# Editing a nanobody against a Streptomyces L,D-transpeptidase

The target was an L,D-transpeptidase from Streptomyces, possibly just one domain of the protein. The site was a surface patch of strands and neighbouring loops, and the binder was a 118-residue nanobody (VHH).

Target sequence: MRTLRSKPGVLAVLAVAAVTSGSAPTAANATPQAAGSSYTYLEFKKGSDPLNSRLRFVQVQRTSGDRTRTTVLDSWRAGSGNGSKDTCATNRGWLPDGTYTIGTYYPHHDGGPHGVNGIAWDIGNHKCHTGKWRTELFIHSRMLPGGAQGSGPYRWTGTYTSNGCIKLSPHDIRELQSRWNNYPHPGKLYVD

Starting nanobody: QVQLVESGGGLVQPGGSLRLSCVDSRSLSGIDVTNWYRQAPGKERELVAALFRGGSTIYADSVKGRFTISRDNAKNTVYLQMRDLKPEDTAVYYCNLQLSRPDEEDPWGQGTQVTVSS

The predicted pose of the binder on its target:
Amino acid sequence: MRTLRSKPGVLAVLAVAAVTSGSAPTAANATPQAAGSSYTYLEFKKGSDPLNSRLRFVQVQRTSGDRTRTTVLDSWRAGSGNGSKDTCATNRGWLPDGTYTIGTYYPHHDGGPHGVNGIAWDIGNHKCHTGKWRTELFIHSRMLPGGAQGSGPYRWTGTYTSNGCIKLSPHDIRELQSRWNNYPHPGKLYVD
Amino acid sequence: QVQLVESGGGLVQPGGSLRLSCVDSRSLSGIDVTNWYRQAPGKERELVAALFRGGSTIYADSVKGRFTISRDNAKNTVYLQMRDLKPEDTAVYYCNLQLSRPDEEDPWGQGTQVTVSS
């Protein structure tokens, strides 16, 4: 039998009434990255090993007057590319340095057996150091579209290689998803 | 042999329109990105617009809302529709392809002159 923690009457009715009143709560709307005293961003710190880099979830909070406090909320191992540091090596080199706009979030992306699946963020296209484009870049892991581990291309094997996308383990990308769901969404990714 | 042929440039009054074409004699299936660049006298070449294989586009801030890049796959042609032209749009316009194969050089067209007279 279900626990009384799941009893819907008291908290469900109150939450539904507040949500269904036809207005988003001002506090929820007042915490957008651009308007509030707090915003977040992602950092990808490439380091010396394309397959052992760091993806950081960073919060900036306005504290008093014009001062801010920057906190790294999480730091996860991530990889990009196949081990090559040539940012112009299409489908092989780690992604180029620079500022990326974080685009569409996909909780259940379906890119097929050769594509991006499951939890993913589109980080778009970016010029490499010679002016060529690196294209179709994502932050993702290896899983079925629904998020479970599958077989073959849908199974995480401990390998951080990609065609240039930022790849995390399935465990770590779920932690990123949790931060995404519980904090103002990062709009920018800084790679260096 | 022949890589890319631009056309559609010319002399136009401020506020006018032009449509540039870039024709590739090769199949478009081998192309990841089509770029339009421009170079004004005494300035560095700058990106104007890019069209990615998946259909997404990027525009320079100075042309957003006025220029539109598009593709006609049946004709192997990419277009740059320019509206509300301004004197600062005067430049030689180049198309450039980024090819899917890494062992092929990315071709450039010879350029087409656009002149917006005040």

None of these nanobodies was made or assayed, so all structures and binding effects are predictions. Numbering runs sequentially along each chain, without an antibody scheme.

In the starting model, the binder's V33, A50, F52, I58 and Q98 packed against target W133, while N35 hydrogen-bonded to it. Binder Y37 hydrogen-bonded to target K127, and binder R53 and D106 formed salt bridges with target E136 and K132, respectively. Each mutant was built from and compared with the current lead, initially this starting design.

## F52Y

F52Y was a large predicted loss. In the binder's CDR2, F52 had rested against target N125, W133 and T135, but the tyrosine mutant could not be placed confidently on the target. Tyrosine adds only a hydroxyl to the ring, which suggested a close fit with little tolerance for extra length or polarity.

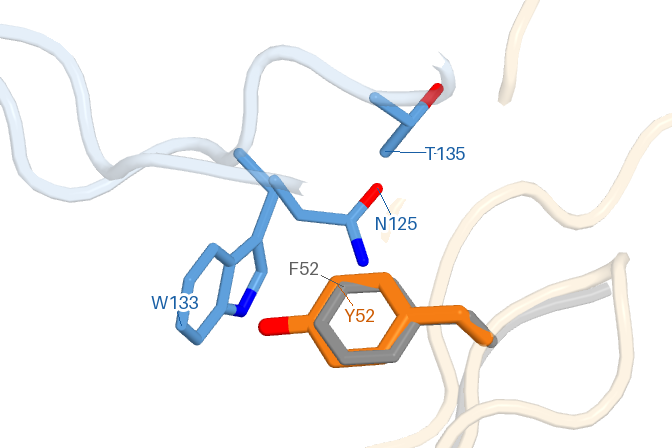
F52Y is overlaid on the earlier pose near target N125, W133 and T135, with the old side chain gray, the new one orange and target residues blue. Each close-up shows one of several predicted models, with close polar atoms joined by dashes; the discussion ignores those that don't recur across predictions.

## S56D

S56D underperformed badly in silico. The CDR2 serine had only grazed target N125, yet with aspartate the model found no reliable binding arrangement. A negative charge may have been costly to shield from water here, though so faint a contact did not explain the size of the loss.

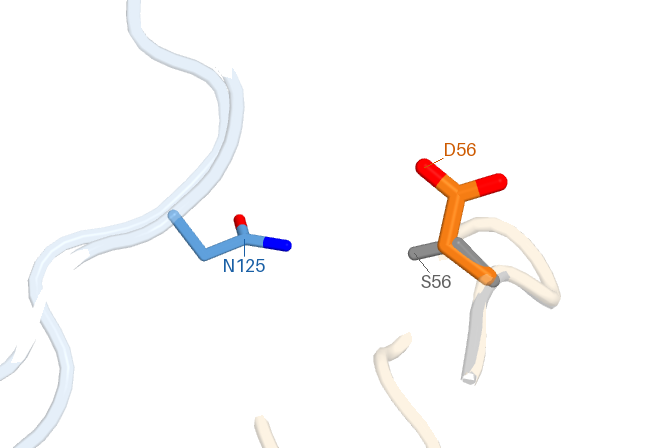
S56D is overlaid on the earlier pose beside target N125.

## A50K

A50K was predicted to be very harmful. The methyl group of A50, in CDR2, had packed against target W133, and the lysine mutant had no dependable pose. A long, charged side chain probably could not fit where alanine had, and the positive charge of nearby target K127 may have added repulsion.

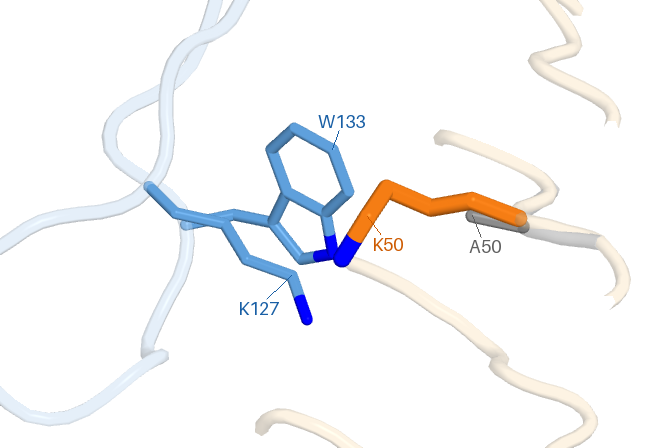
A50K is overlaid on the earlier pose with target K127 and W133.

## Q98V

Q98V was expected to reduce affinity sharply. From CDR3, Q98 had packed against target K132 and W133 and hydrogen-bonded to the W133 backbone. With valine, the placement of the binder became uncertain. Its short, branched side chain cannot form hydrogen bonds, so it likely lacked both the reach and the chemistry of glutamine.

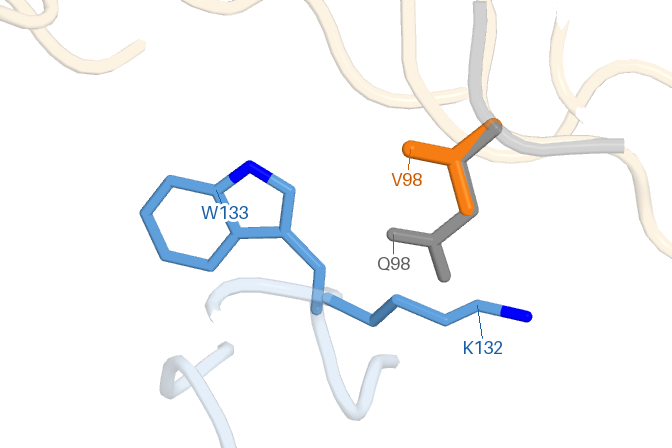
Q98V is overlaid on the earlier pose next to target K132 and W133.

## N35Y

N35Y was far inferior by the score. The CDR1 asparagine had hydrogen-bonded to target W133, whereas the tyrosine mutant yielded no convincing complex. Tyrosine can form hydrogen bonds too, but its hydroxyl sits beyond a bulky ring, probably too far out to take over the role of the compact amide.

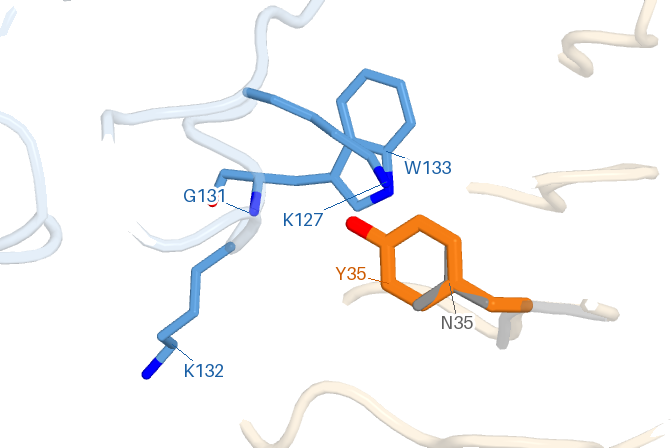
N35Y is overlaid on the earlier pose among target K127, G131, K132 and W133.

## F52T

F52T was a predicted loss, though a smaller one than F52Y. The phenyl ring's packing against target N125, W133 and T135 again gave way to an uncertain pose. Threonine is small and partly polar, and presumably could not cover the same surface. The starting design remained the current lead.

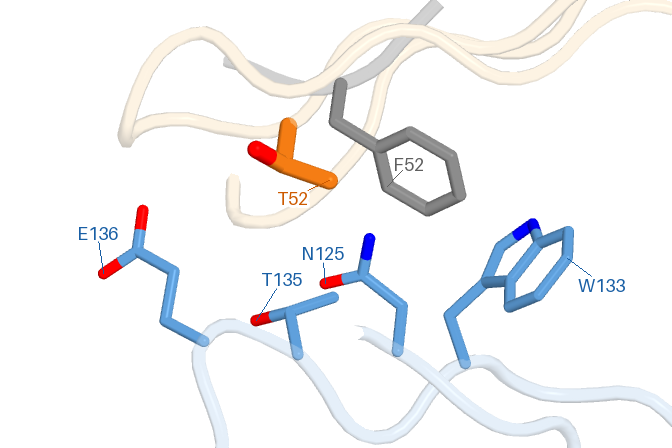
F52T is shown with target N125, W133, T135 and E136.

## D32S

D32S outperformed the starting design in silico and became the current lead. Neither aspartate nor serine at this CDR1 position touched the target consistently, so the contacts offered no explanation. Removing a negative charge next to binder V33 might have affected the loop's shape or local electrostatics, but that was conjecture.

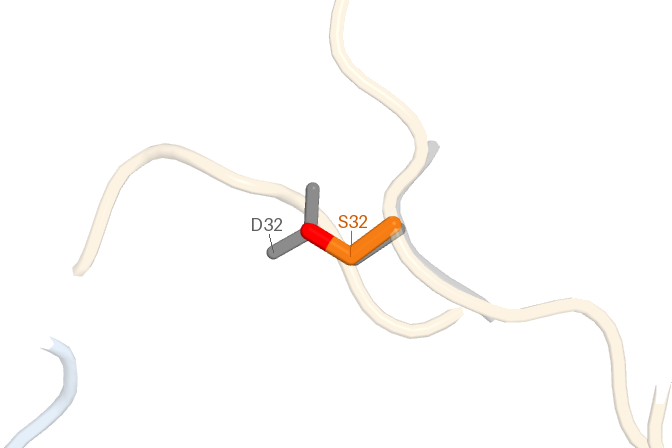
D32S is shown with no target residue close enough to draw.

## I58W

I58W was expected to enhance affinity, and it joined D32S in the current lead. Isoleucine at this CDR2 position had packed against target W133. Tryptophan kept that contact and also reached target K127. A broad indole ring can lie against both another aromatic ring and the hydrocarbon stretch of a lysine, so the wider packing plausibly accounted for the gain.

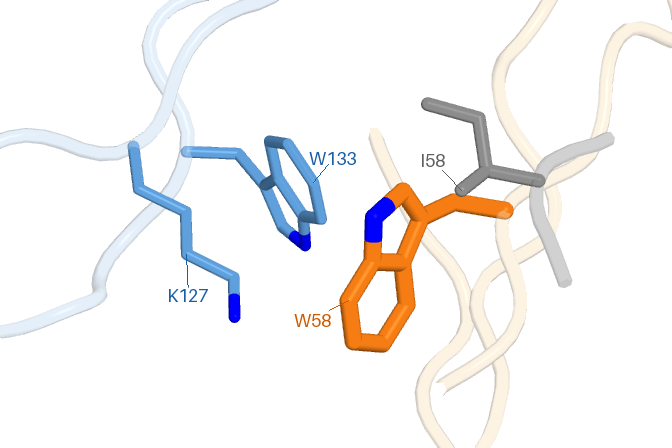
I58W is shown with target K127 and W133.

## V33M

V33M was a heavy predicted loss against the current lead, D32S+I58W. The CDR1 valine had packed against target W133, but methionine left the complex poorly defined. Both residues are hydrophobic, which pointed to shape as the problem: the longer, more flexible chain may not have suited the space that valine filled.

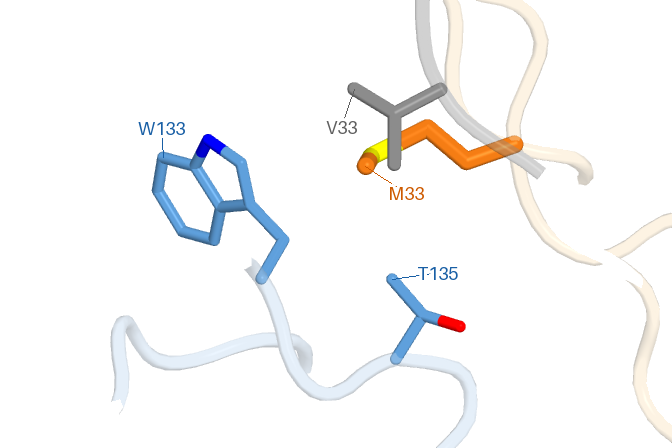
V33M is shown near target W133 and T135.

## F52H

F52H was predicted to be strongly harmful. Where phenylalanine had packed against target N125, W133 and T135, histidine supported no trustworthy pose. Its ring is aromatic but smaller and more polar. Together with the tyrosine result, this suggested that aromatic character alone was not enough at this position.

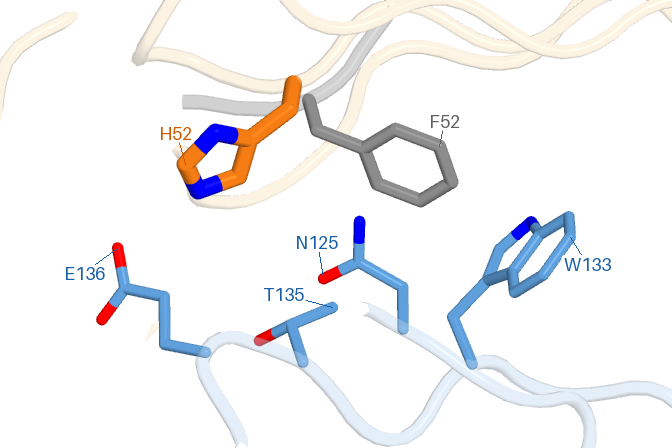
F52H is overlaid on the earlier pose with target N125, W133, T135 and E136.

## F52V

F52V fell far below the current lead by the score. Valine kept the position nonpolar, yet the model could no longer settle on a binding mode to replace the one with F52 against target N125, W133 and T135. The patch seemed to need phenylalanine's size, flatness and hydrophobicity together. The contacts did not explain why the similarly sized threonine had cost less.

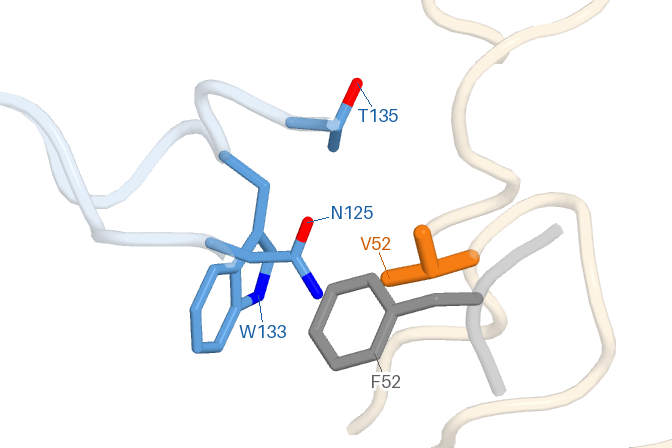
F52V is shown with target N125, W133 and T135.

## N35S

N35S was expected to reduce affinity greatly. Asparagine's hydrogen bond to target W133 disappeared, and serine made no lasting contact in its place. Binder W58 also lost its packing against target K127, so the disturbance extended beyond the edited residue. With serine apparently too short and tyrosine too large, the position seemed to require a polar group at just the distance asparagine provided.

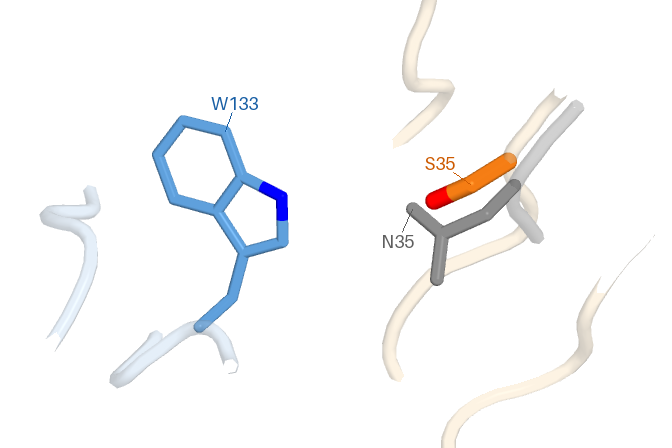
N35S is shown beside target W133.

## G54N

G54N was predicted to be helpful and was carried forward, making the current lead D32S+G54N+I58W. Neither glycine nor asparagine had a stable target contact, so the contacts left the gain unexplained. Asparagine can adopt many of the turn conformations that glycine does while being less flexible, and it may have steadied the CDR2 loop bearing F52 and R53.

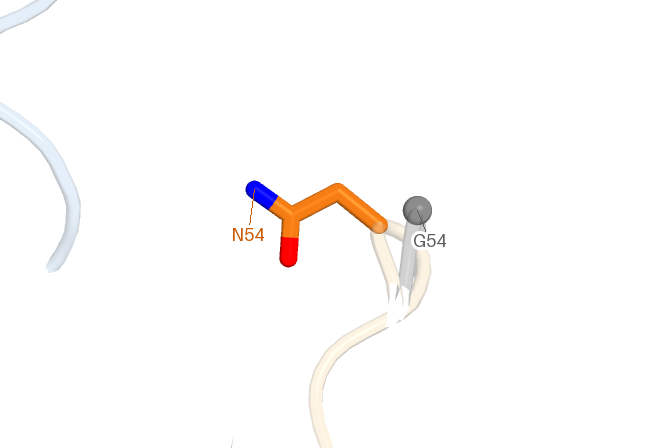
G54N is shown without target residues, none being near enough to draw.

## Q98R

Q98R underperformed the current lead by a wide margin in silico. Glutamine had packed against target K132 and W133 and bonded to the W133 backbone, while arginine gave no credible pose. Arginine is a capable hydrogen-bond donor, but it is longer and would have brought a positive charge close to target K132. Either feature could have spoiled the fit.

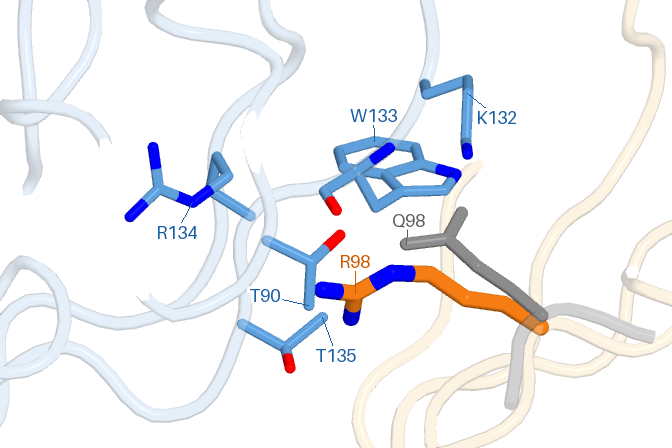
Q98R is overlaid on the earlier pose among target T90, K132, W133, R134 and T135.

## Q98H

Q98H was a severe predicted loss. Histidine still packed against target K132, but it lost both the packing against W133 and the hydrogen bond to that residue's backbone. Binder W58 also lost contact with target K127. Alongside the valine and arginine results, this suggested that glutamine's slim, neutral side chain was particularly well placed to pack and hydrogen-bond at once.

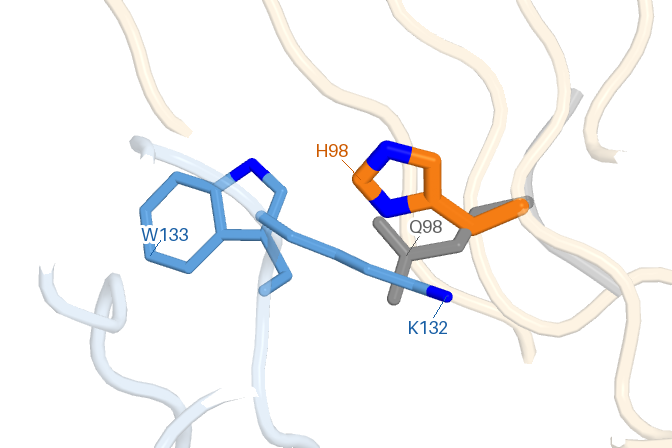
Q98H is shown with target K132 and W133.

## D32S+G54N+I58W

The best design overall was D32S+G54N+I58W, which far outperformed the starting nanobody in silico, although its modelled interface was only moderately confident.

Final nanobody: QVQLVESGGGLVQPGGSLRLSCVDSRSLSGISVTNWYRQAPGKERELVAALFRNGSTWYADSVKGRFTISRDNAKNTVYLQMRDLKPEDTAVYYCNLQLSRPDEEDPWGQGTQVTVSS

The contacts around target W133 and both salt bridges persisted. Besides the W58 contact with target K127, the final model had binder framework residue L47 packing against W133 and the backbone of binder S100, in CDR3, hydrogen-bonding to target N91. The hydrogen bond from binder Y37 to K127 was no longer seen. These shifts at unedited residues could not be assigned to any single edit.

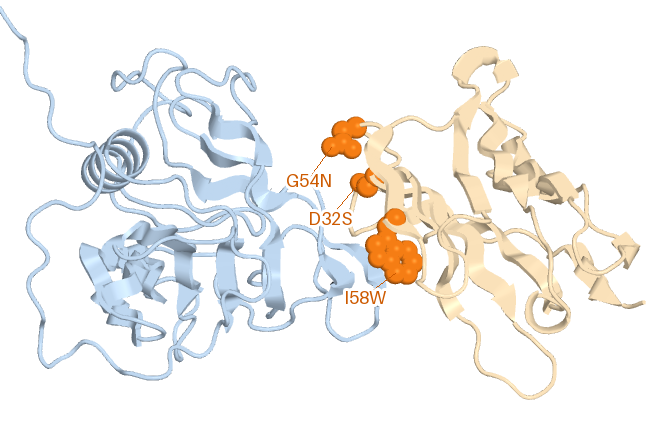
The whole final complex is shown with the target pale blue, the binder pale orange and the side chains that differ from the start as orange spheres.

## What this target wants from a binder

The predictions favored a close-fitting shell around target W133. On the binder, that meant compact nonpolar residues at V33 and A50, a phenyl ring at F52, and neutral amides at N35 and Q98 to supply hydrogen bonds. Position 58 benefited from a larger aromatic, with tryptophan spanning target W133 and K127. Binder R53 and D106 complemented the charges of target E136 and K132, though neither was edited to test its importance. Away from direct contact, serine at 32 and asparagine at 54 were preferred for reasons that remained unclear.

The predictions argued against longer side chains at binder positions 33 and 50, smaller or more polar ones at 52, and replacing the amide at 35 or 98. They also disfavored a positive charge at 50 or 98 and aspartate at 56. Overall, they favored preserving the fit around target W133 while extending the packing toward K127.